# A minibinder interface with L-dopachrome isomerase

The target is L-dopachrome isomerase from a Verrucomicrobiota bacterium.

Target sequence: MPYLLIRTNRQISEAEQSSLLAEASQIVATSLAKPEKYVMVGYEPTSALVFDSKPDPAVFLDLRSIGIPEPARKTIAGALAKCMVERLDVSADRVYLVMTDVPAKHWGQGETTFG

Starting binder: DDEKEIYSDDFGDFVQVEYRDKDGDFYRGVVYYEKDEDGEEQLMFQVNIYPADGEFENLKSNDLEEVKDFLDDYDKEFLDFIEEAVEELKSR

In silico complex, binder last:
Amino acid sequence: MPYLLIRTNRQISEAEQSSLLAEASQIVATSLAKPEKYVMVGYEPTSALVFDSKPDPAVFLDLRSIGIPEPARKTIAGALAKCMVERLDVSADRVYLVMTDVPAKHWGQGETTFG
Amino acid sequence: DDEKEIYSDDFGDFVQVEYRDKDGDFYRGVVYYEKDEDGEEQLMFQVNIYPADGEFENLKSNDLEEVKDFLDDYDKEFLDFIEEAVEELKSR
Repeated sequence: MPYLLIRTNRQISEAEQSSLLAEASQIVATSLAKPEKYVMVGYEPTSALVFDSKPDPAVFLDLRSIGIPEPARKTIAGALAKCMVERLDVSADRVYLVMTDVPAKHWGQGETTFG
Repeated sequence: DDEKEIYSDDFGDFVQVEYRDKDGDFYRGVVYYEKDEDGEEQLMFQVNIYPADGEFENLKSNDLEEVKDFLDDYDKEFLDFIEEAVEELKSR
């Protein structure tokens, strides 16, 4: 169960958001080897975001998933950063990703958990 | 040294296998059912290779022979794990 949240101070159109989310969903599914039907991706534009004391374009990515293998981390980070640079027109130096490997028993769905 | 891990959720329709070979290359395979354009269930494979040295490679396919060809240049033991994952999925 992957969940990716995209937070940025870049403003883009709804059509661009849909394209970004579709591509990000495919990247997460492919880089983690998960069926895409289990991938959730969100887009949260912020009114203000500062990095290096500057309000210039930046992206913070929060990826949570049941089972993020250590060998996949650079693949995931590289693919997502490339996507942000191309779709959001931000510098790779201003794209950050936090990955959280979640135990299945800590992931809820409906009235139960996966573990 | 070789590790196999099968994972599925309580509501899941997929089976996952993982394997690290002697060279440190890491493999993840996921097998699941997906409906084709006619609404018929088909068996799908997603196979990922994260080399210790080298580039990430992956295959998504509904054809086990294509999966076999993809793995032919890698550790053939992982194909056995993929086939075990298919049997596990079918038993559900």

All structures and binding effects described here come from calculation, not from experiment.

## Binder position 50 and the sheet

The first design combines the binder mutations F14W, R20Y and Y50L. In the starting binder, the initial template, loop residue F14 lies against target P35 and Y38, and R20 grazes target P71. Y50, on strand 3, hydrogen bonds to the backbone of target S31 and covers P71, A72 and T75. Predicted affinity decreases sharply. No reliable complex emerges, so the damage cannot be traced to one mutation.

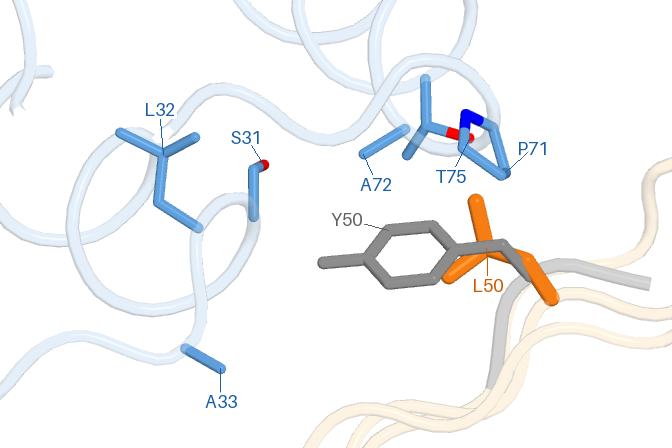
Y50L near target S31, P71, A72 and T75, with the old side chain gray, the new one orange and target residues blue. These views use one predicted model apiece and draw its polar contacts as dashes; the text goes by what most predictions agree on, which may be fewer bonds.

The next design tries Y50H with D9V and F11Y, in a loop where D9 touches target F114 and F11 touches target T112. The combination is predicted to be harmless, without improving on the template. V9 loses contact and Y11 only brushes target T113. H50 gives up the hydrogen bond but still covers target P71, A72 and T75, suggesting that a flat ring matters more here than the hydroxyl.

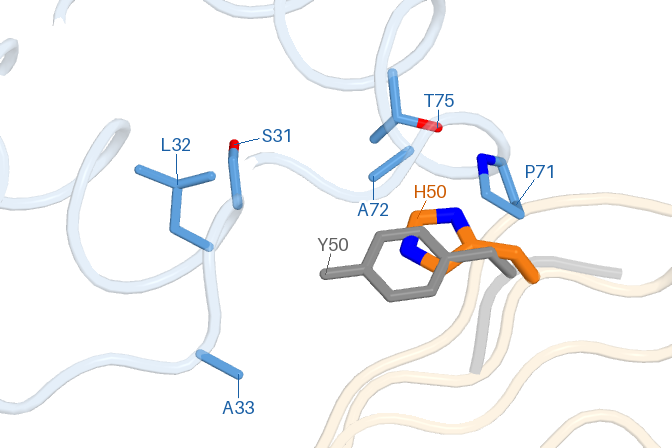
Y50H beside target S31, P71, A72 and T75.

V30A shortens a strand 2 residue that rests on target A33 and P35, while F45Y and Y74F alter residues with no stable target contact. The calculation favors this design, and it becomes the template. A30 scarcely reaches target A33, but binder Q16 gains hydrogen bonds to the backbone of target L32 and A33. A smaller side chain may let the sheet settle closer, although the other two mutations could contribute through the binder's fold.

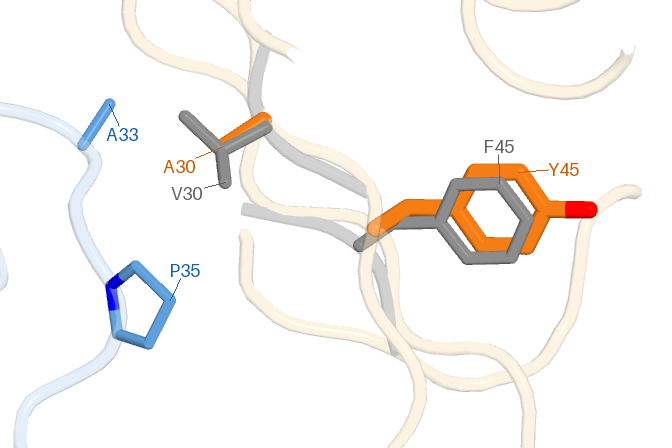
V30A and F45Y, with target A33 and P35.

D13S, Y32F and Y50S follow. In the new template, D13 forms a salt bridge with target K37 and a hydrogen bond with target Y38, Y32 leans on target P35, and Y50 retains its original contacts. The predicted effect is negative. F32 preserves its contact and S13 still bonds to target Y38, but the salt bridge disappears and S50 reaches only target P71. Losing either the charge pair or the ring could account for the result.

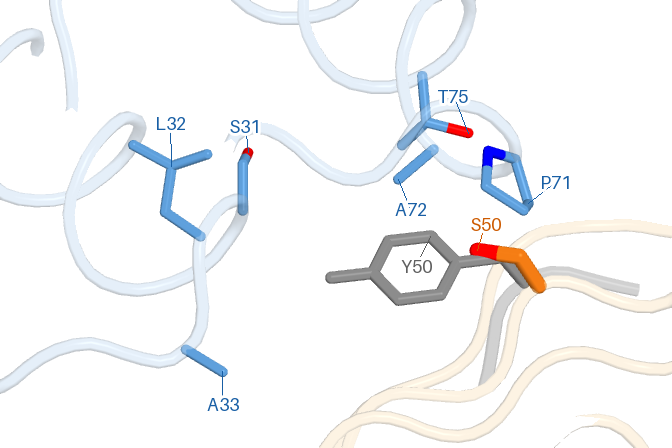
Y50S near target S31, P71, A72 and T75.

## Binder position 28 and the target loops

On strand 2, binder R28 hydrogen bonds to the backbone of target L32 and G67 and lies along A33 and P69, close to the like charge of K34. R28L is combined with F26T and F11L, replacing rings that contact target P69 and P71, and target F114, respectively. These mutations are predicted to be harmful. L11 touches target M1 and F114, T26 loses target P69, and L28 keeps the nonpolar contacts without the hydrogen bonds. Reduced coverage of the prolines may be part of the cost.

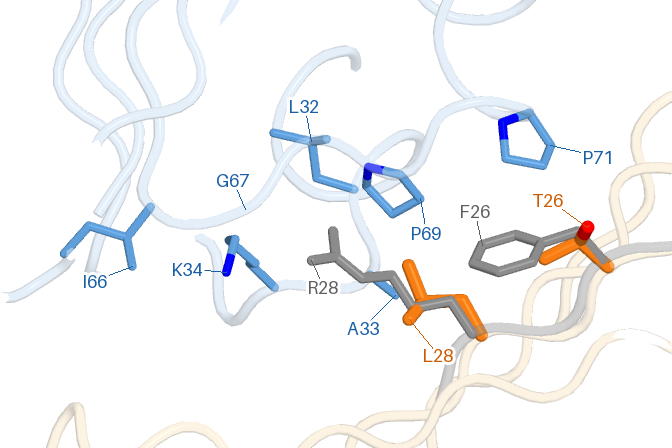
R28L and F26T, with target L32, A33, G67, P69 and P71.

R28S comes with D10Y and F56Q, at loop positions where D10 touches target F114 and F56 lies against target T30 and T75. The calculation disfavors the design. Y10 makes no lasting contact and S28 hardly reaches target L32 and A33. Q56 hydrogen bonds to target T75 and the S31 backbone, but these bonds apparently do not offset the losses.

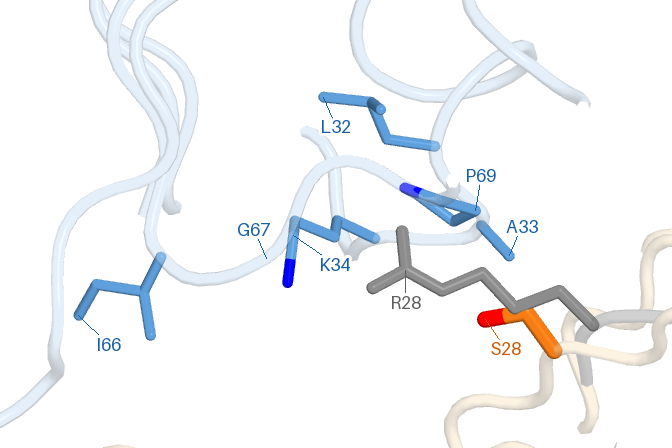
R28S near target L32, A33, G67 and P69.

Another design changes the same arginine and phenylalanine by R28N and F56Y, adding E5Y at a position without steady contact. Predicted affinity is essentially unchanged, and the template stays. N28 only skims the target, Y56 keeps target T75, and binder Q46 and N48 gain hydrogen bonds to the target backbone. The arginine's bonds thus seem dispensable, at least in this combination.

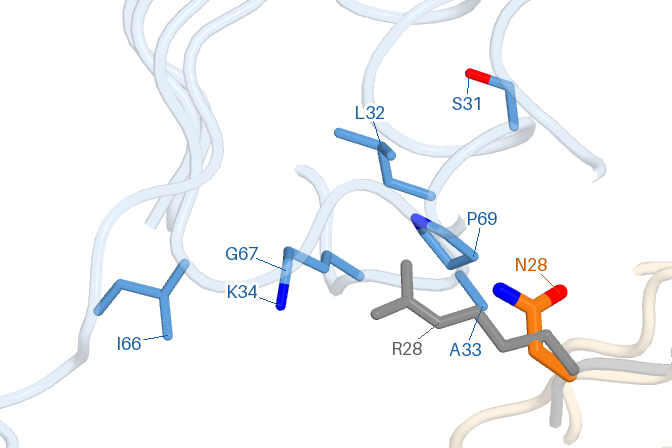
R28N beside target S31, L32, A33 and P69.

R28K retains the positive charge and is accompanied by E18A and Y33R, at strand positions that graze target P69 and K37, respectively. Here predicted affinity decreases. A18 loses contact and R33 remains marginal. K28 bonds to the backbone of target L32 but no longer reaches G67 or P69, and binder Q16 loses its own bond to target L32. Keeping a cation at 28, still near target K34, appears insufficient.

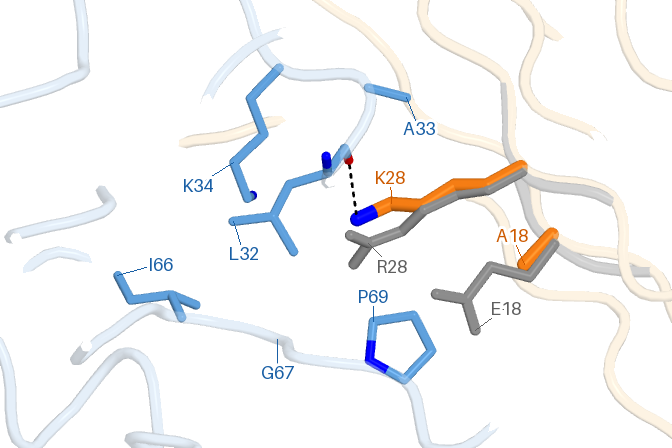
R28K and E18A, with target L32, K34, G67 and P69.

F14M, R28H and Y50Q together alter the contacts with target P35 and Y38, with L32 and G67, and with the patch around P71. The design is strongly disfavored by the calculation, which finds no dependable binding arrangement. Removing two aromatic rings at once is a plausible cause, though the histidine may share the blame.

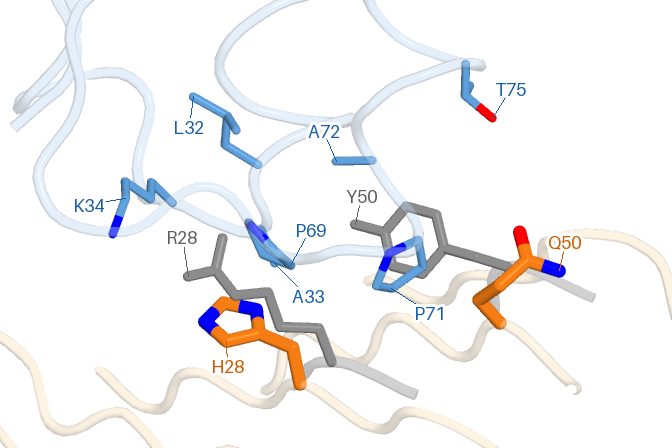
R28H and Y50Q near target L32, A33, P69, P71, A72 and T75.

R28S returns with F14V, at the contact with target P35 and Y38, and A30M, which enlarges the residue grazing target A33. The predicted effect is strongly negative. V14 loses target Y38 and S28 scarcely makes contact. M30 spreads over target A33, K34 and P35, while binder Q16 loses hydrogen bonds and Y32 leaves target P35. The methionine may crowd out its neighbors.

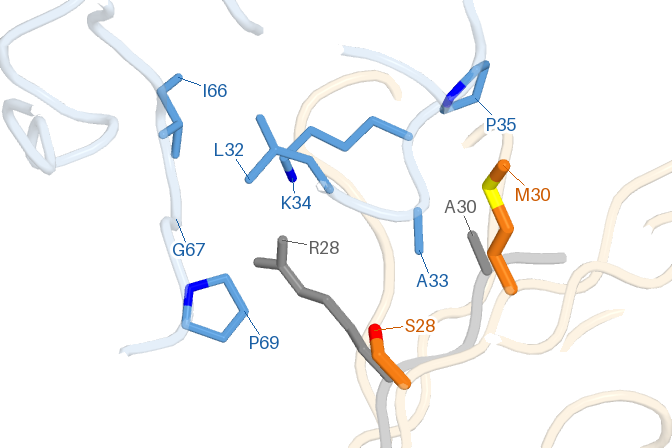
R28S and A30M, with target L32, A33, K34 and P35.

## The binder loops

I6V changes a residue without steady contact, D9Y one that brushes target I66 and F114, and F56M the ring against target T30 and T75. This set is predicted to be harmful. V6 stays out of contact, Y9 settles on target I66, and M56 trades target T30 for S31. A flexible chain may cover these helical residues less well than phenylalanine does.

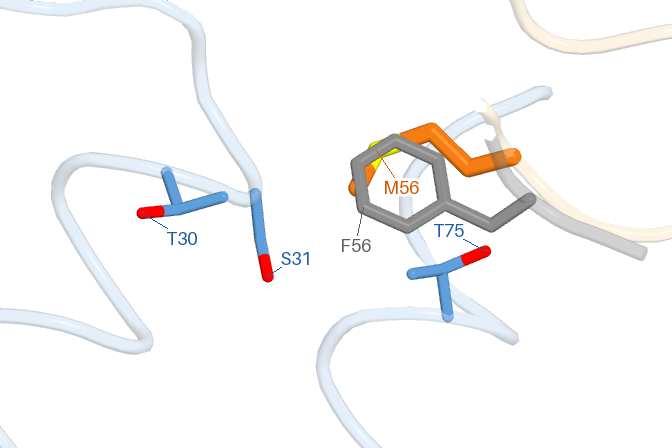
F56M beside target T30, S31 and T75.

F11L, F14N and F56L replace the rings that meet target F114, target P35 and Y38, and target T30 and T75, respectively. A large decrease in predicted affinity follows. L11 reaches target Y38 and F114, but N14 keeps only target P35 and L56 only target T75. Binder Q16 also loses its bonds to the target backbone. The smaller side chains probably leave too much surface uncovered.

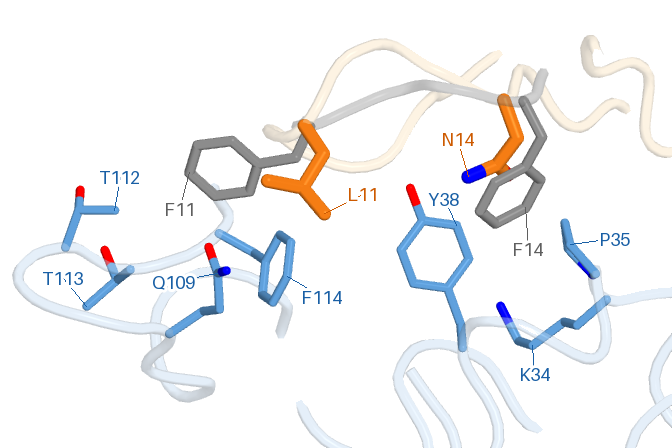
F11L and F14N, with target P35, Y38 and F114.

D9Y is tried again at the light contact with target I66 and F114, now with the reversions A30V, beside target A33, and F74Y, which has no stable contact. The predicted effect is neutral, so the template is retained. Y9 lies against target I66 and A104, V30 regains target P35, and binder Q16 loses its bond to target L32. Either the tyrosine compensates, or alanine at 30 offers little advantage by itself.

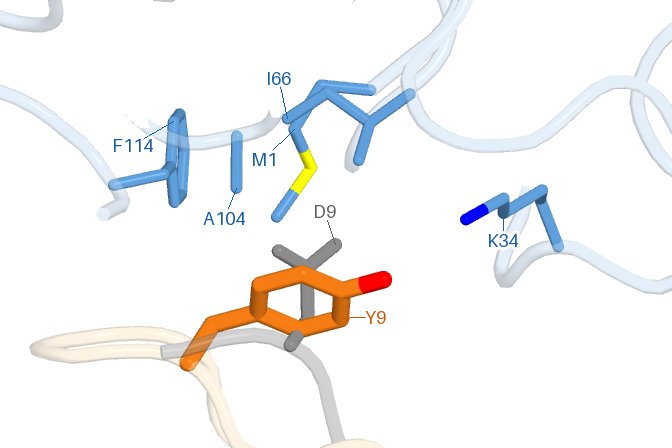
D9Y near target I66, A104 and F114.

## The strands facing target T30 to P35

F26K, A30E and Y32M alter strand 2 where it meets target P69 and P71, A33, and P35, respectively. They are predicted to be very harmful. The calculation yields no credible complex, perhaps because two new charges face largely nonpolar surface, where shedding water is costly.

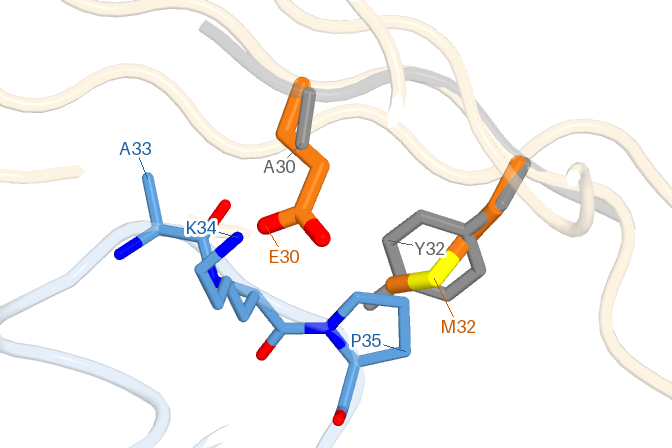
A30E and Y32M laid onto the earlier design's pose, with target A33, K34 and P35.

E5K changes a loop residue without steady contact, R20I removes a charge that grazes target P71, and Y32F removes the hydroxyl from the ring on target P35. Predicted affinity increases, and this design becomes the template. F32 keeps its contact, while K5 and I20 make no lasting ones. Binder A30 now rests on target A33, and R28 is no longer close to target K34, although Q16 loses its hydrogen bond to that lysine. Reduced repulsion may help, but the contacts do not single out a mutation.

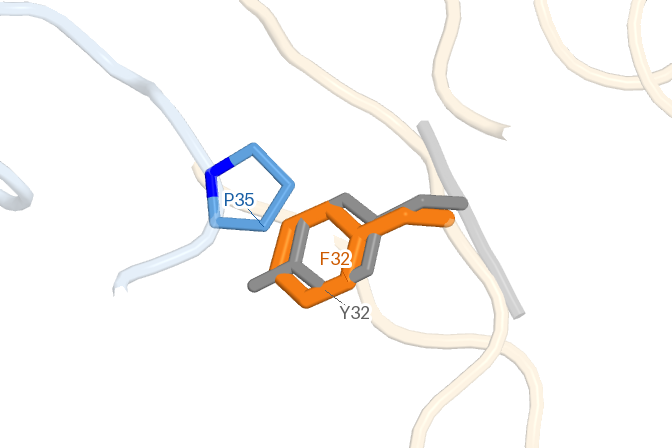
Y32F against target P35.

Q16E replaces the strand 1 amide that bonds to the backbone of target L32 and A33. It is joined by F32Y at target P35 and F56M at target T30 and T75. The calculation strongly disfavors this design. Y32 stays on target P35, M56 again loses target T30, and E16 forms a salt bridge with target K34 in place of the backbone bonds. Glutamate cannot donate hydrogen bonds as glutamine does, which may outweigh the new charge pair.

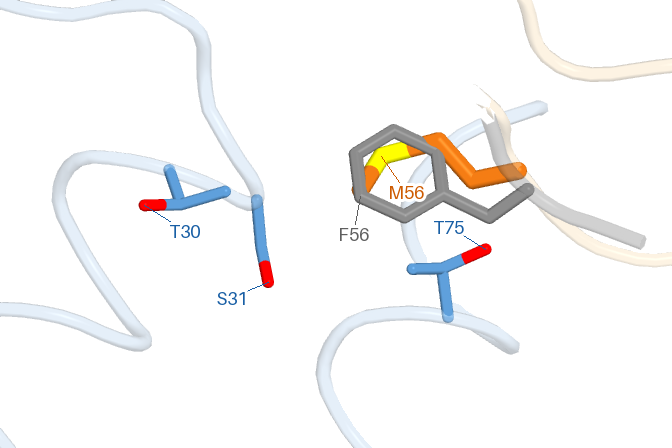
F56M with target T30, S31 and T75.

E18R reverses a charge that brushes target P69, N48D changes the strand 3 amide bonded to the backbone of target T30, and F56W enlarges the ring at target T30 and T75. Predicted affinity decreases greatly, and no trustworthy complex is obtained. Aspartate cannot donate to a backbone carbonyl and tryptophan may be too bulky, but neither explanation is tested alone.

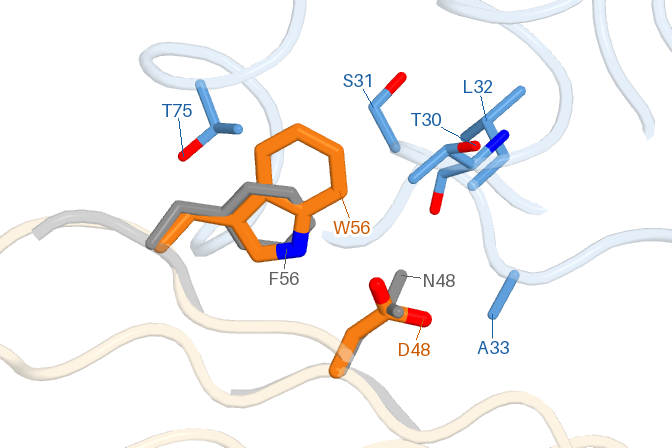
F56W and N48D laid onto the earlier design's pose, with target T30, S31, A33 and T75.

## The resulting interface

The best design carries E5K, R20I, V30A, Y32F, F45Y and Y74F, and the calculation favors it by a wide margin over the starting binder.

Final binder: DDEKKIYSDDFGDFVQVEYIDKDGDFYRGAVFYEKDEDGEEQLMYQVNIYPADGEFENLKSNDLEEVKDFLDDFDKEFLDFIEEAVEELKSR

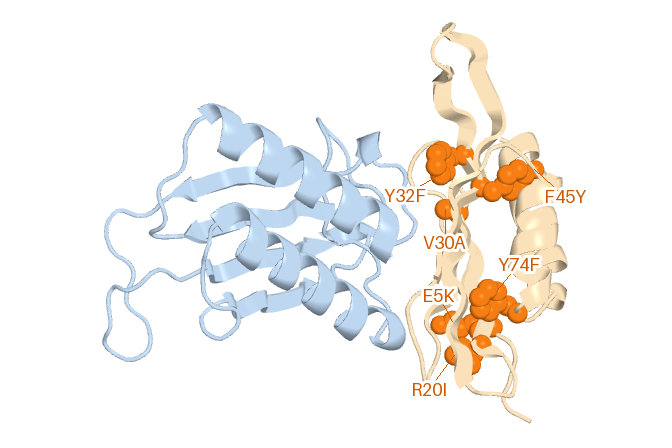
The whole final complex, with the target pale blue, the binder pale orange and the side chains that differ from the start as orange spheres.

Although each design combines several mutations, the predictions consistently favor aromatic rings over the target's exposed prolines and helices. Binder F14 covers target P35 and Y38, and every design replacing it is strongly disfavored. F26 covers target P69 and P71, F32 meets target P35, and F11 contacts target I66, A104 and F114. Tyrosine or histidine suits position 50, at target A72 and T75, and phenylalanine or tyrosine suits position 56, at target T75.

Among these rings, the predictions favor hydrogen bond donors facing the target backbone from T30 to A33, namely binder Q16 and N48, with arginine at 28, where asparagine is also tolerated. They also favor keeping binder D13 opposite target K37 and Y38, and a small nonpolar residue, alanine or valine, at position 30 over target A33. They argue against acids at binder positions 16, 30 and 48, long side chains at 30, and nonaromatic replacements at 14, 26, 50 and 56.